# Designing a nanobody against an F-box/WD repeat protein: questions at the interface

The surface to be covered is a patch of strands and loops where acidic side chains sit among small and oily ones, with exposed backbone between them. It belongs to the F-box/WD repeat-containing protein 7-like from Corticium candelabrum, and the sequence shown may be only one domain of it. WD repeats typically fold into the blades of a propeller.

The binder is a nanobody, which reaches its target mainly through three loops, CDR1 to CDR3. Structures and binding effects alike are computed from modelled complexes, not measured. Residues are numbered sequentially along each chain.

Target sequence: MQQCVTSLLFVVVYCCQFDENRVVSGSADATLRIWDTTTGKTKHVLTGHEAEIYCLQYNDVVIASGSADSSVRVWNHQGLCLHELKEHLGIVRCLHLTRTRLVTGGDVRKIIIWDTERGEMCNIIHRNPTSLHQMWVDDTRLITASPDAPGTITIINFW

Starting nanobody sequence: QVQLQESGGGLVQAGGSLRLSCAASGIISSRSTTAWYRQTPGKQRERIAIITFRGYINYVDSVKGRFTISRDDAKNTMYLQMNSLIPEDTAVYYCNLLEYRDGRVQKFWGRGTQVTVSS

Co-folded model of the target and the binder:
């Protein structure tokens, strides 16, 4: 399929994820869309965010999205919003979704770890740099990237 | 604190036009996202038009080609031009502003203005 699924309309797509059966896209129009890879048509339009979708990831159970409206939303694959997570104060630029945890970050020095199923905050990590644009998580560590001058990659070991 | 005031709503016959205005107290910077929403009784508020702070404009399919969102930064005012109105456009219309400052987001909503389209 591709990282860049464009609609037949002039909709700017900021983020996407895909597999053999589906594409999920996040757009400047504040919607996510779930696309059928066979037909190329939209199956669901996910509305609720109030600004651009900067980041998303999905697994077999849920889709997580982060927005310039400072919220994180968790959706099922039928387009129903399961959680609206409103602890961030600025743009949510990046996230990482595991089976049980959702890690979110962005413009205001917070990295928040959520219980994905319950939609509850587990922990807050206060970090420099002040703006996080990318992250990756495994069982032992969190890796973040920031464009702050100088550009920075930070590794946080969980132990 | 920014306050938003909508005006320009009212009763109009099908096929007619209205221009909604949303005046903001204070200056709307280029680092703001502006949108128009509408809501019919018993339904969730629907975003119908947006201008992002990077200048991207989008509309939902039901209003595309008929409605035009704009803003005039000098007048600190956001607009929705509504042409070729149909009874299904009857709703309360809300303006929305997200202001970005020092990495923080401040969110503002207007009180809404009623638009009624008669057949």
């Amino acid at each position: 399929m591709q990282q860049c699924v464009t609609s037949l309309l002039f909709v700017v797509v900021y983020c996407c994820q895909f597999d053999e059966n589906r594409v999920v896209s996040g757009s400047a129009d504040a919607t996510l869309r779930i696309w059928d890879t066979t037909t190329g048509k939209t199956k669901h339009v996910l509305t609720g965010h109030e600004a651009e979708i900067y980041c998303l990831q999905y697994n077999d159970v849920v889709i997580a999205s982060g927005s310039a409206d400072s919220s994180v939303r968790v959706w099922n694959h039928q387009g129903l919003c399961l959680h609206e997570l409103k602890e961030h104060l600025g743009i949510v630029r990046c996230l990482h979704l595991t089976r049980t945890r959702l890690v979110t970050g962005g413009d205001v020095r917070k990295i928040i770890i959520w219980d994905t199923e319950r939609g509850e905050m587990c922990n807050i990590i206060h970090r420099n740099p002040t703006s996080l644009h990318q992250m990756w998580v495994d069982d032992t560590r969190l890796i973040t990237a920031s464009p702050d001058a100088p550009g920075t990659i930070t590794i946080i070991n969980f132990w | 604190q920014v306050q938003l005031q909508e005006s320009g709503g009212g009763l109009v016959q099908a096929g007619g036009s209205l221009r909604l205005s949303c005046a903001a107290s204070g200056i709307i910077s280029s680092r703001s996202t502006t949108a128009w929403y509408r809501q019919t009784p018993g339904k969730q508020r629907e975003r119908i038009a947006i201008i992002t702070f990077r200048g991207y404009i989008n509309y939902v399919d039901s209003v595309k080609g008929r409605f035009t969102i704009s803003r005039d930064d000098a007048k600190n005012t956001m607009y929705l031009q509504m042409n070729s109105l149909i009874p299904e456009d009857t709703a309360v219309y809300y303006c929305n502003l997200l202001e970005y400052r020092d990495g923080r987001v401040q969110k503002f909503w207007g009180r809404g203005t009623q638009v009624t389209v008669s057949s």

In the starting model, the binder's CDR2 lies over target residues V12, A28, D29 and E52, while its CDR3 covers E50, A68, D69, S70, L89, G90, I91 and V108. Framework residue R47 hydrogen-bonds to the backbone of target D29.

## 1. Trial 1: three mutations in CDR3

Problem: What happens with Y to H at position 100, G to P at position 103 and K to P at position 107? In the starting design, Y100 packs on target A68 and I91 and hydrogen-bonds to the backbone of A68. G103 only grazes the loops around L89 and D107. K107 forms a salt bridge with target E50 and hydrogen-bonds to the backbone of D69.

Solution: The trio is predicted to impair binding severely, so the starting design stays. The model finds no reliable placement for the changed loop. One likely contributor is that proline has no charge with which to replace lysine's salt bridge, but the three effects cannot be separated.

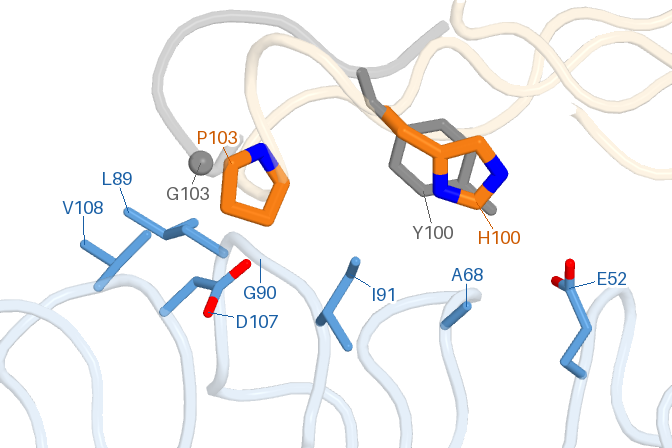
Close-up of G103P and Y100H laid onto the earlier pose, near target A68, I91 and D107, with old side chains gray, new ones orange and target residues blue. In every panel, a dashed line is a polar contact in that particular model; some don't hold up in repeat predictions, and the text doesn't count them.

## 2. Trial 2: I50T and L98G

Problem: Can the binder do with less oily bulk, through I to T at position 50 in CDR2 and L to G at position 98 in CDR3? I50 lies at the edge of target D29 and E50, while L98 packs on E50 and D69.

Solution: Together they are predicted to impair binding, and the best design so far is unchanged. G98 has no lasting contact, and the whole pose shifts: R47 moves toward target G48 and E50, while T52, Y56 and N58 lose packing. Glycine has no side chain to fill leucine's place, which probably contributes.

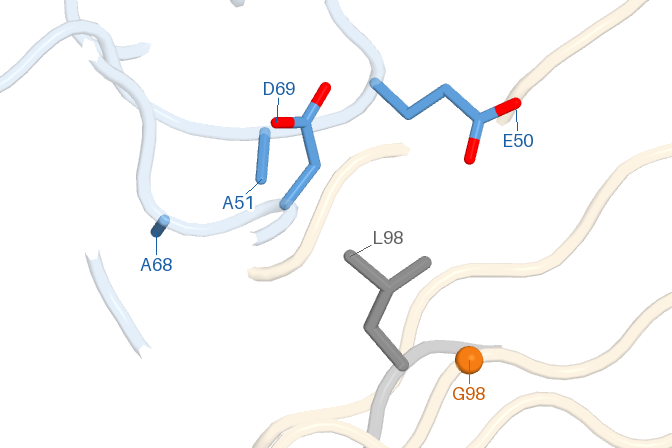
Close-up of L98G, with target E50, A51, A68 and D69.

## 3. Trial 3: F53S and L98F

Problem: Does it matter if F becomes S at position 53 in CDR2 while L becomes F at position 98? F53 lightly touches target E52 and Y54; L98 packs on E50 and D69.

Solution: Predicted binding is about the same, and the mutations are not carried forward. S53 hydrogen-bonds to target E52 through both its backbone and its side chain, and F98 packs where leucine did. K107, however, loses its hydrogen bond to the backbone of D69. Gains and losses may offset each other.

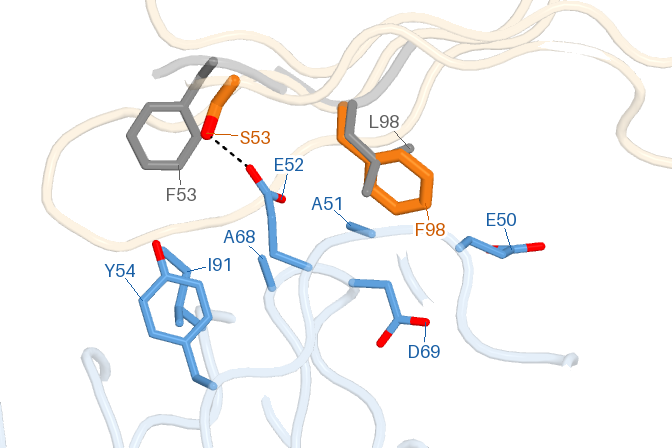
Close-up of L98F and F53S, with target E50, E52, Y54 and D69.

## 4. Trial 4: F53R and Y56S

Problem: What if CDR2 takes F to R at position 53 together with Y to S at position 56? F53 still makes only light contact with target E52 and Y54, whereas Y56 packs on V12 and A28.

Solution: The pair is predicted to improve binding and becomes the best design so far. R53 packs on target E52, bonds to it through its backbone, and hydrogen-bonds to Y54. S56 makes no steady contact. Arginine's positive charge suits acidic E52, a plausible reason for the gain even though target R93, also positive, is close by. The share of each mutation is unknown.

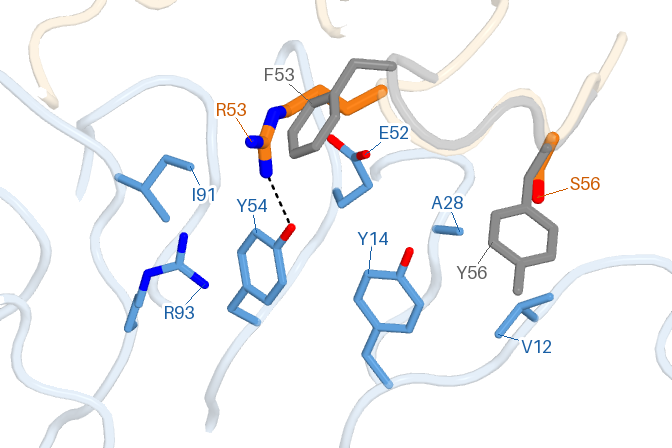
Close-up of F53R and Y56S, with target V12, A28, E52, Y54 and R93.

## 5. Trial 5: L98Y and V105P

Problem: Can CDR3 accept L to Y at position 98 and V to P at position 105? L98 packs on target E50 and D69. V105 packs on S70 and G90, and its backbone pairs with that of L89.

Solution: This combination is predicted to impair binding by a wide margin, so it is dropped. Neither new residue has a dependable modelled position. Proline lacks the backbone hydrogen that other residues can offer for pairing, which may be part of the trouble; the effect of Y98 remains hidden.

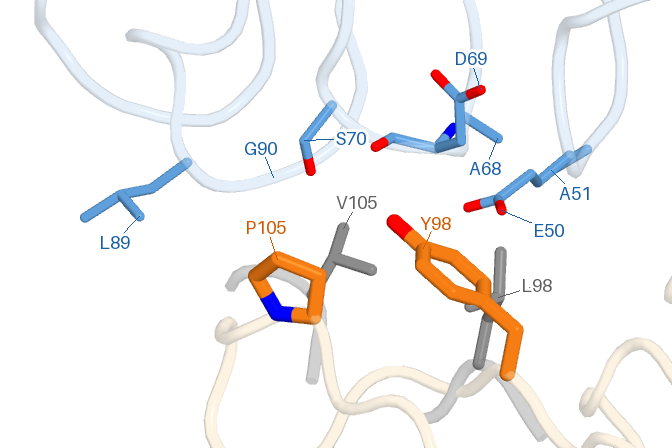
Close-up of L98Y and V105P, with target E50, D69, S70, L89 and G90.

## 6. Trial 6: G103Q

Problem: Does a side chain help where there is none, with G to Q at position 103? G103 skims target L89, G90, I91, D107 and V108.

Solution: There is no real change in predicted binding, and G103 stays for now. Q103 does pack on target D107, and K107 packs on D69. The extra contacts look favorable, but they do not translate into a clear gain.

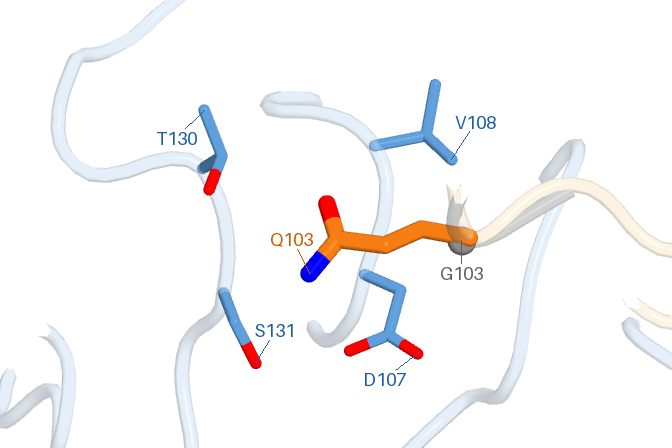
Close-up of G103Q, with target D107, V108, T130 and S131.

## 7. Trial 7: T52V, R54K and S56R

Problem: How does CDR2 respond to T to V at position 52, R to K at position 54 and S to R at position 56? T52 packs on target E52, R54 brushes Y14 and E52, and S56 has no steady contact.

Solution: Binding is predicted to be strongly impaired, and the best design so far stands. Yet V52 packs on target D29, A51 and E52, K54 hydrogen-bonds to Y14, and R56 grazes V12 and D29. These contacts do not explain the loss, nor do they show which mutation is responsible.

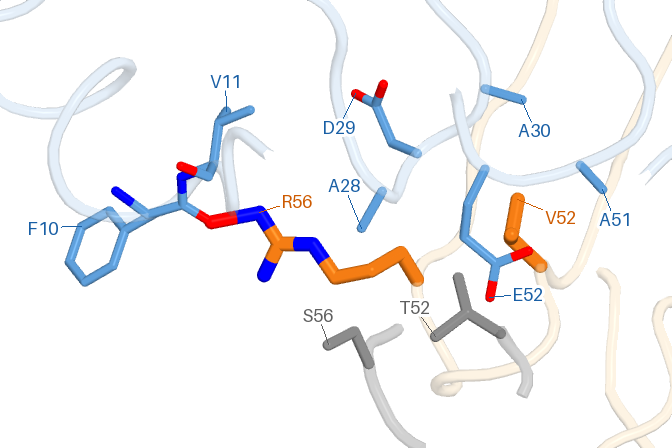
Close-up of T52V and S56R, with target V11, A28, D29, A51 and E52.

## 8. Trial 8: G103H

Problem: Would an aromatic, polar ring do more at position 103, through G to H? The glycine there makes only slight contact with the loops around target L89 and D107.

Solution: Predicted binding hardly moves, and the mutation is not kept. H103 touches target L89, G90, D107 and V108 as lightly as glycine did, which fits the flat result.

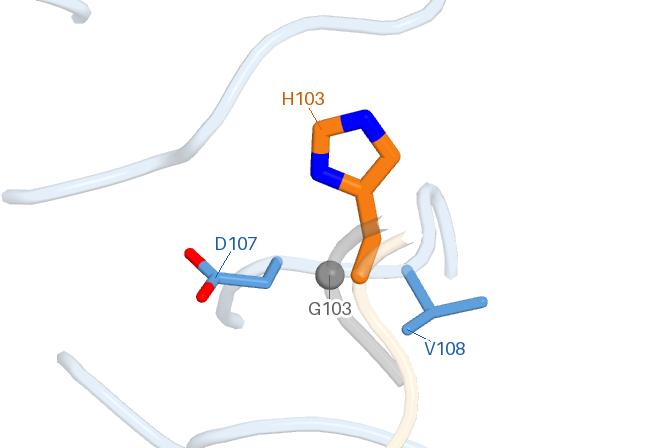
Close-up of G103H, with target D107 and V108.

## 9. Trial 9: V105M

Problem: Is a longer oily side chain better at position 105, with V to M? V105 packs on target S70 and G90 while its backbone pairs with L89.

Solution: The mutation is predicted to impair binding, so V105 remains. M105 keeps the backbone pairing but packs on target D69 instead of S70 and G90. Methionine's longer, more flexible chain probably fits this spot less well. K107 also comes near target K86, a like charge.

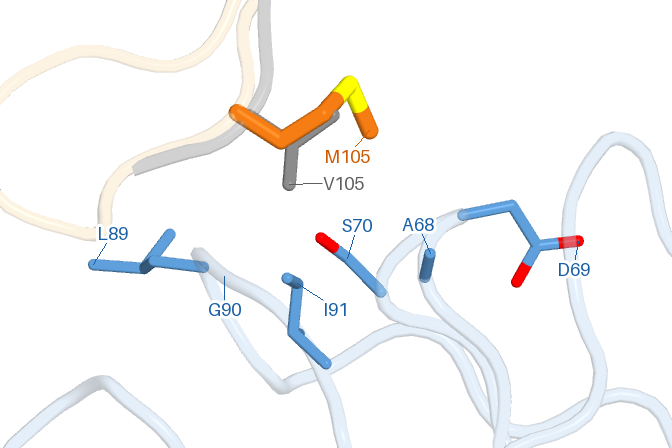
Close-up of V105M, with target D69, S70, L89, G90 and I91.

## 10. Trial 10: G103D

Problem: Does a negative charge matter at position 103, where G becomes D? The original glycine barely meets target L89, G90, I91, D107 and V108.

Solution: The predicted effect is about neutral, and glycine stays. D103 sits near target D107, which is also negative. That pairing should be unhelpful, but any cost is too small to show here.

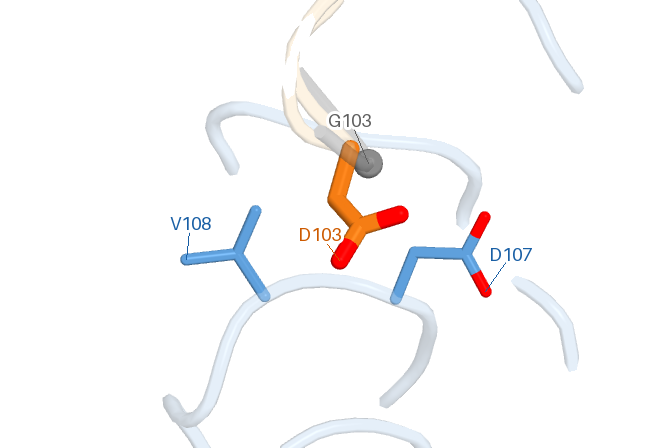
Close-up of G103D, with target D107 and V108.

## 11. Trial 11: T52A, N58D and G103Q

Problem: What do T to A at position 52, N to D at position 58 and G to Q at position 103 do together? T52 packs on target E52, N58 packs on V11 and D29, and G103 makes only slight contact.

Solution: The trio is predicted to improve binding and is carried forward as the best design so far. A52 still packs on target E52, Q103 packs on D107, and T33 in CDR1 gains a hydrogen bond to E52. D58 keeps its packing, though its charge lies near that of target D29. Q103 alone was neutral earlier, so it is unlikely to explain the whole gain.

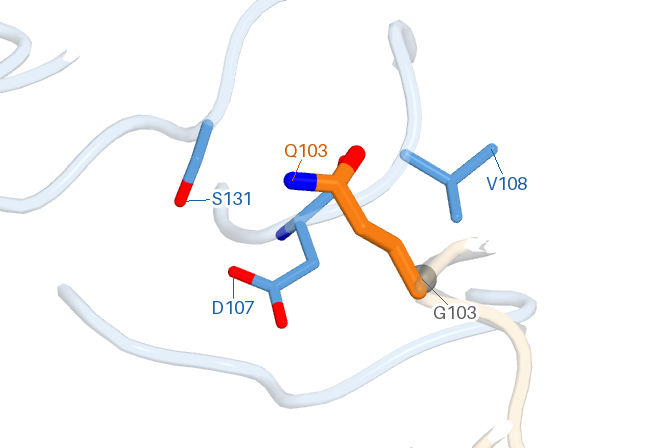
Close-up of G103Q, with target D107, V108 and S131.

## 12. Trial 12: A52T

Problem: With the other mutations in place, what does returning A to T at position 52 do? A52 packs on target E52.

Solution: The reversal is predicted to impair binding, so A52 stays. T52 only grazes target A28 and E52, and the T33 hydrogen bond to E52 disappears. In this setting the smaller side chain appears to fit better, and this trial isolates that preference.

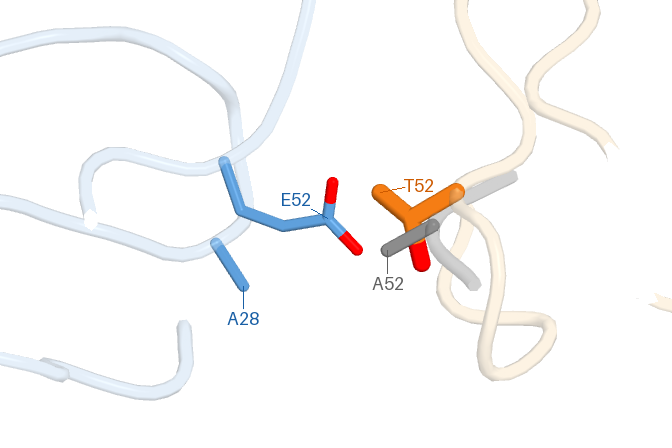
Close-up of A52T, with target A28 and E52.

## 13. Trial 13: D58Y

Problem: What if the acid at position 58 gives way to a large aromatic, D to Y? D58 packs on target V11 and D29, with its negative charge close to that of D29.

Solution: This single mutation is predicted to improve binding and sets the new best design so far. Y58 packs on target V11, A28 and D29 and hydrogen-bonds to the backbone of V12. A broad ring in place of a like charge is a likely reason. The gain comes even though T33 loses its hydrogen bond to E52 and A52 its packing there.

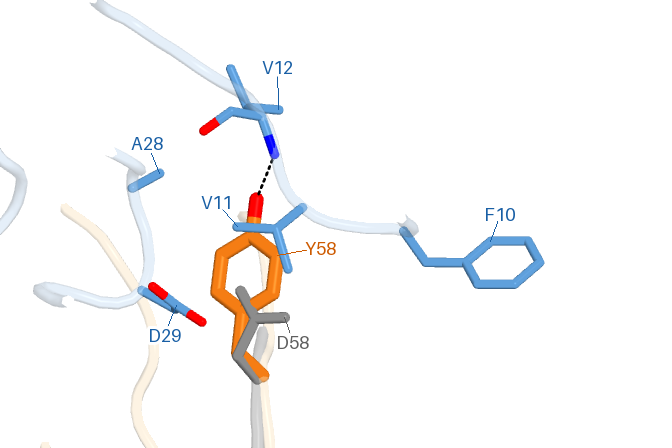
Close-up of D58Y, with target V11, V12, A28 and D29.

## 14. Trial 14: Y58F, R104N and V105I

Problem: Can the interface take Y to F at position 58, R to N at position 104 and V to I at position 105? Y58 has the contacts just described, R104 packs on target V108, and V105 packs on S70 and G90.

Solution: The set is predicted to impair binding and is set aside. F58 still packs well but, without a hydroxyl, loses the hydrogen bond to the backbone of target V12. N104 barely reaches V108, and Q103 no longer packs on D107. I105 actually packs more widely, so the lost polar and arginine contacts are likelier causes, though unproven.

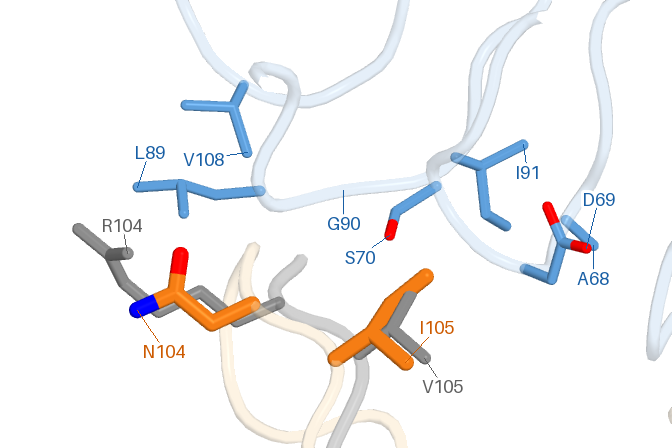
Close-up of V105I and R104N, with target D69, S70, L89, G90 and V108.

## 15. Trial 15: T33Y and V105P

Problem: Does T to Y at position 33 in CDR1 work alongside V to P at position 105? T33 lightly touches target E50, A51 and E52; V105 packs on S70 and G90 and pairs with the backbone of L89.

Solution: The pair is predicted to impair binding severely, and neither mutation is kept. Y33 gains packing on target E50, A51 and E52 and a hydrogen bond to the backbone of A28. P105, however, loses the pairing with L89, as proline's missing backbone hydrogen might suggest. Y100 and L98 also lose packing. The role of Y33 cannot be isolated.

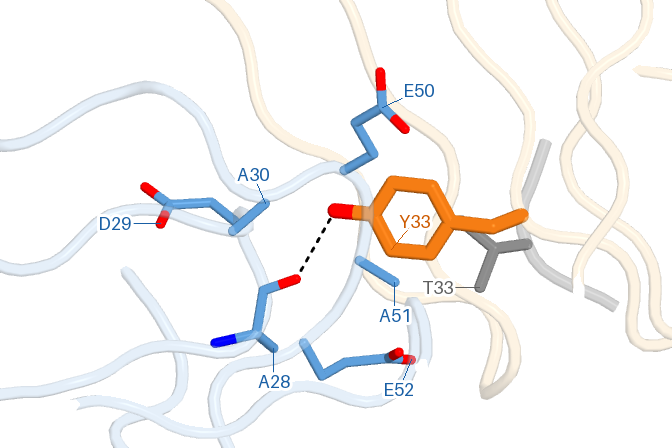
Close-up of T33Y, with target A28, E50, A51 and E52.

## 16. Trial 16: A52K and Y100M

Problem: What follows from A to K at position 52 with Y to M at position 100? A52 grazes target A28 and E52, while Y100 packs on A68 and I91 and hydrogen-bonds to the backbone of A68.

Solution: Binding is predicted to be greatly impaired, so the best design so far is kept. The model gives no trustworthy pose for either residue. Methionine cannot supply tyrosine's hydroxyl or aromatic ring, a possible factor, but K52 may matter too.

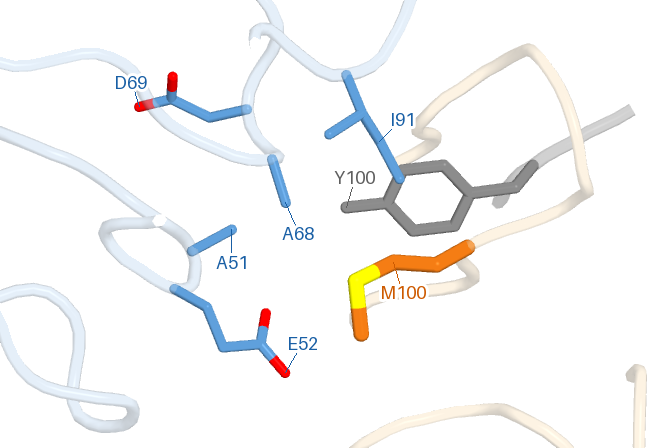
Close-up of Y100M, with target A51, E52, A68, D69 and I91.

## The overall best design

The overall best is the design from trial 13. It carries A52, R53, S56, Y58 and Q103, and is predicted to bind far better than the start.

Final nanobody sequence: QVQLQESGGGLVQAGGSLRLSCAASGIISSRSTTAWYRQTPGKQRERIAIIARRGSIYYVDSVKGRFTISRDDAKNTMYLQMNSLIPEDTAVYYCNLLEYRDQRVQKFWGRGTQVTVSS

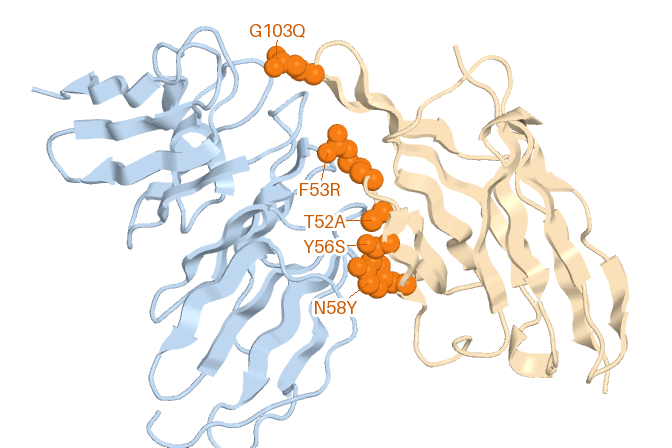
The whole final complex, with the target pale blue, the binder pale orange and the side chains that differ from the start shown as orange spheres.

## What this target wants from a binder

The predictions favor a small residue at binder position 52, where alanine beats threonine in a direct comparison, and an aromatic one with a hydroxyl at 58, where tyrosine beats aspartate. They also favor arginine at 53, facing target E52, though it arrived together with S56.

In CDR3, they favor keeping V105 against target S70 and G90: methionine alone is worse, and proline appears in two large losses. Y100 and K107 offer polar contacts to the backbone of target A68 and D69, and K107 also pairs with acidic E50. Their replacements failed only in combinations, so the case for keeping them is strong but not isolated. An oily residue at 98 seems suitable; phenylalanine kept the packing in a neutral pair. R104 is best kept on similar, tentative grounds.

Position 103 is forgiving: glycine, glutamine, histidine and aspartate are roughly equal when tested alone. What to avoid is proline in CDR3, where every combination containing it fared far worse, and the assumption that more contacts always mean better predicted binding.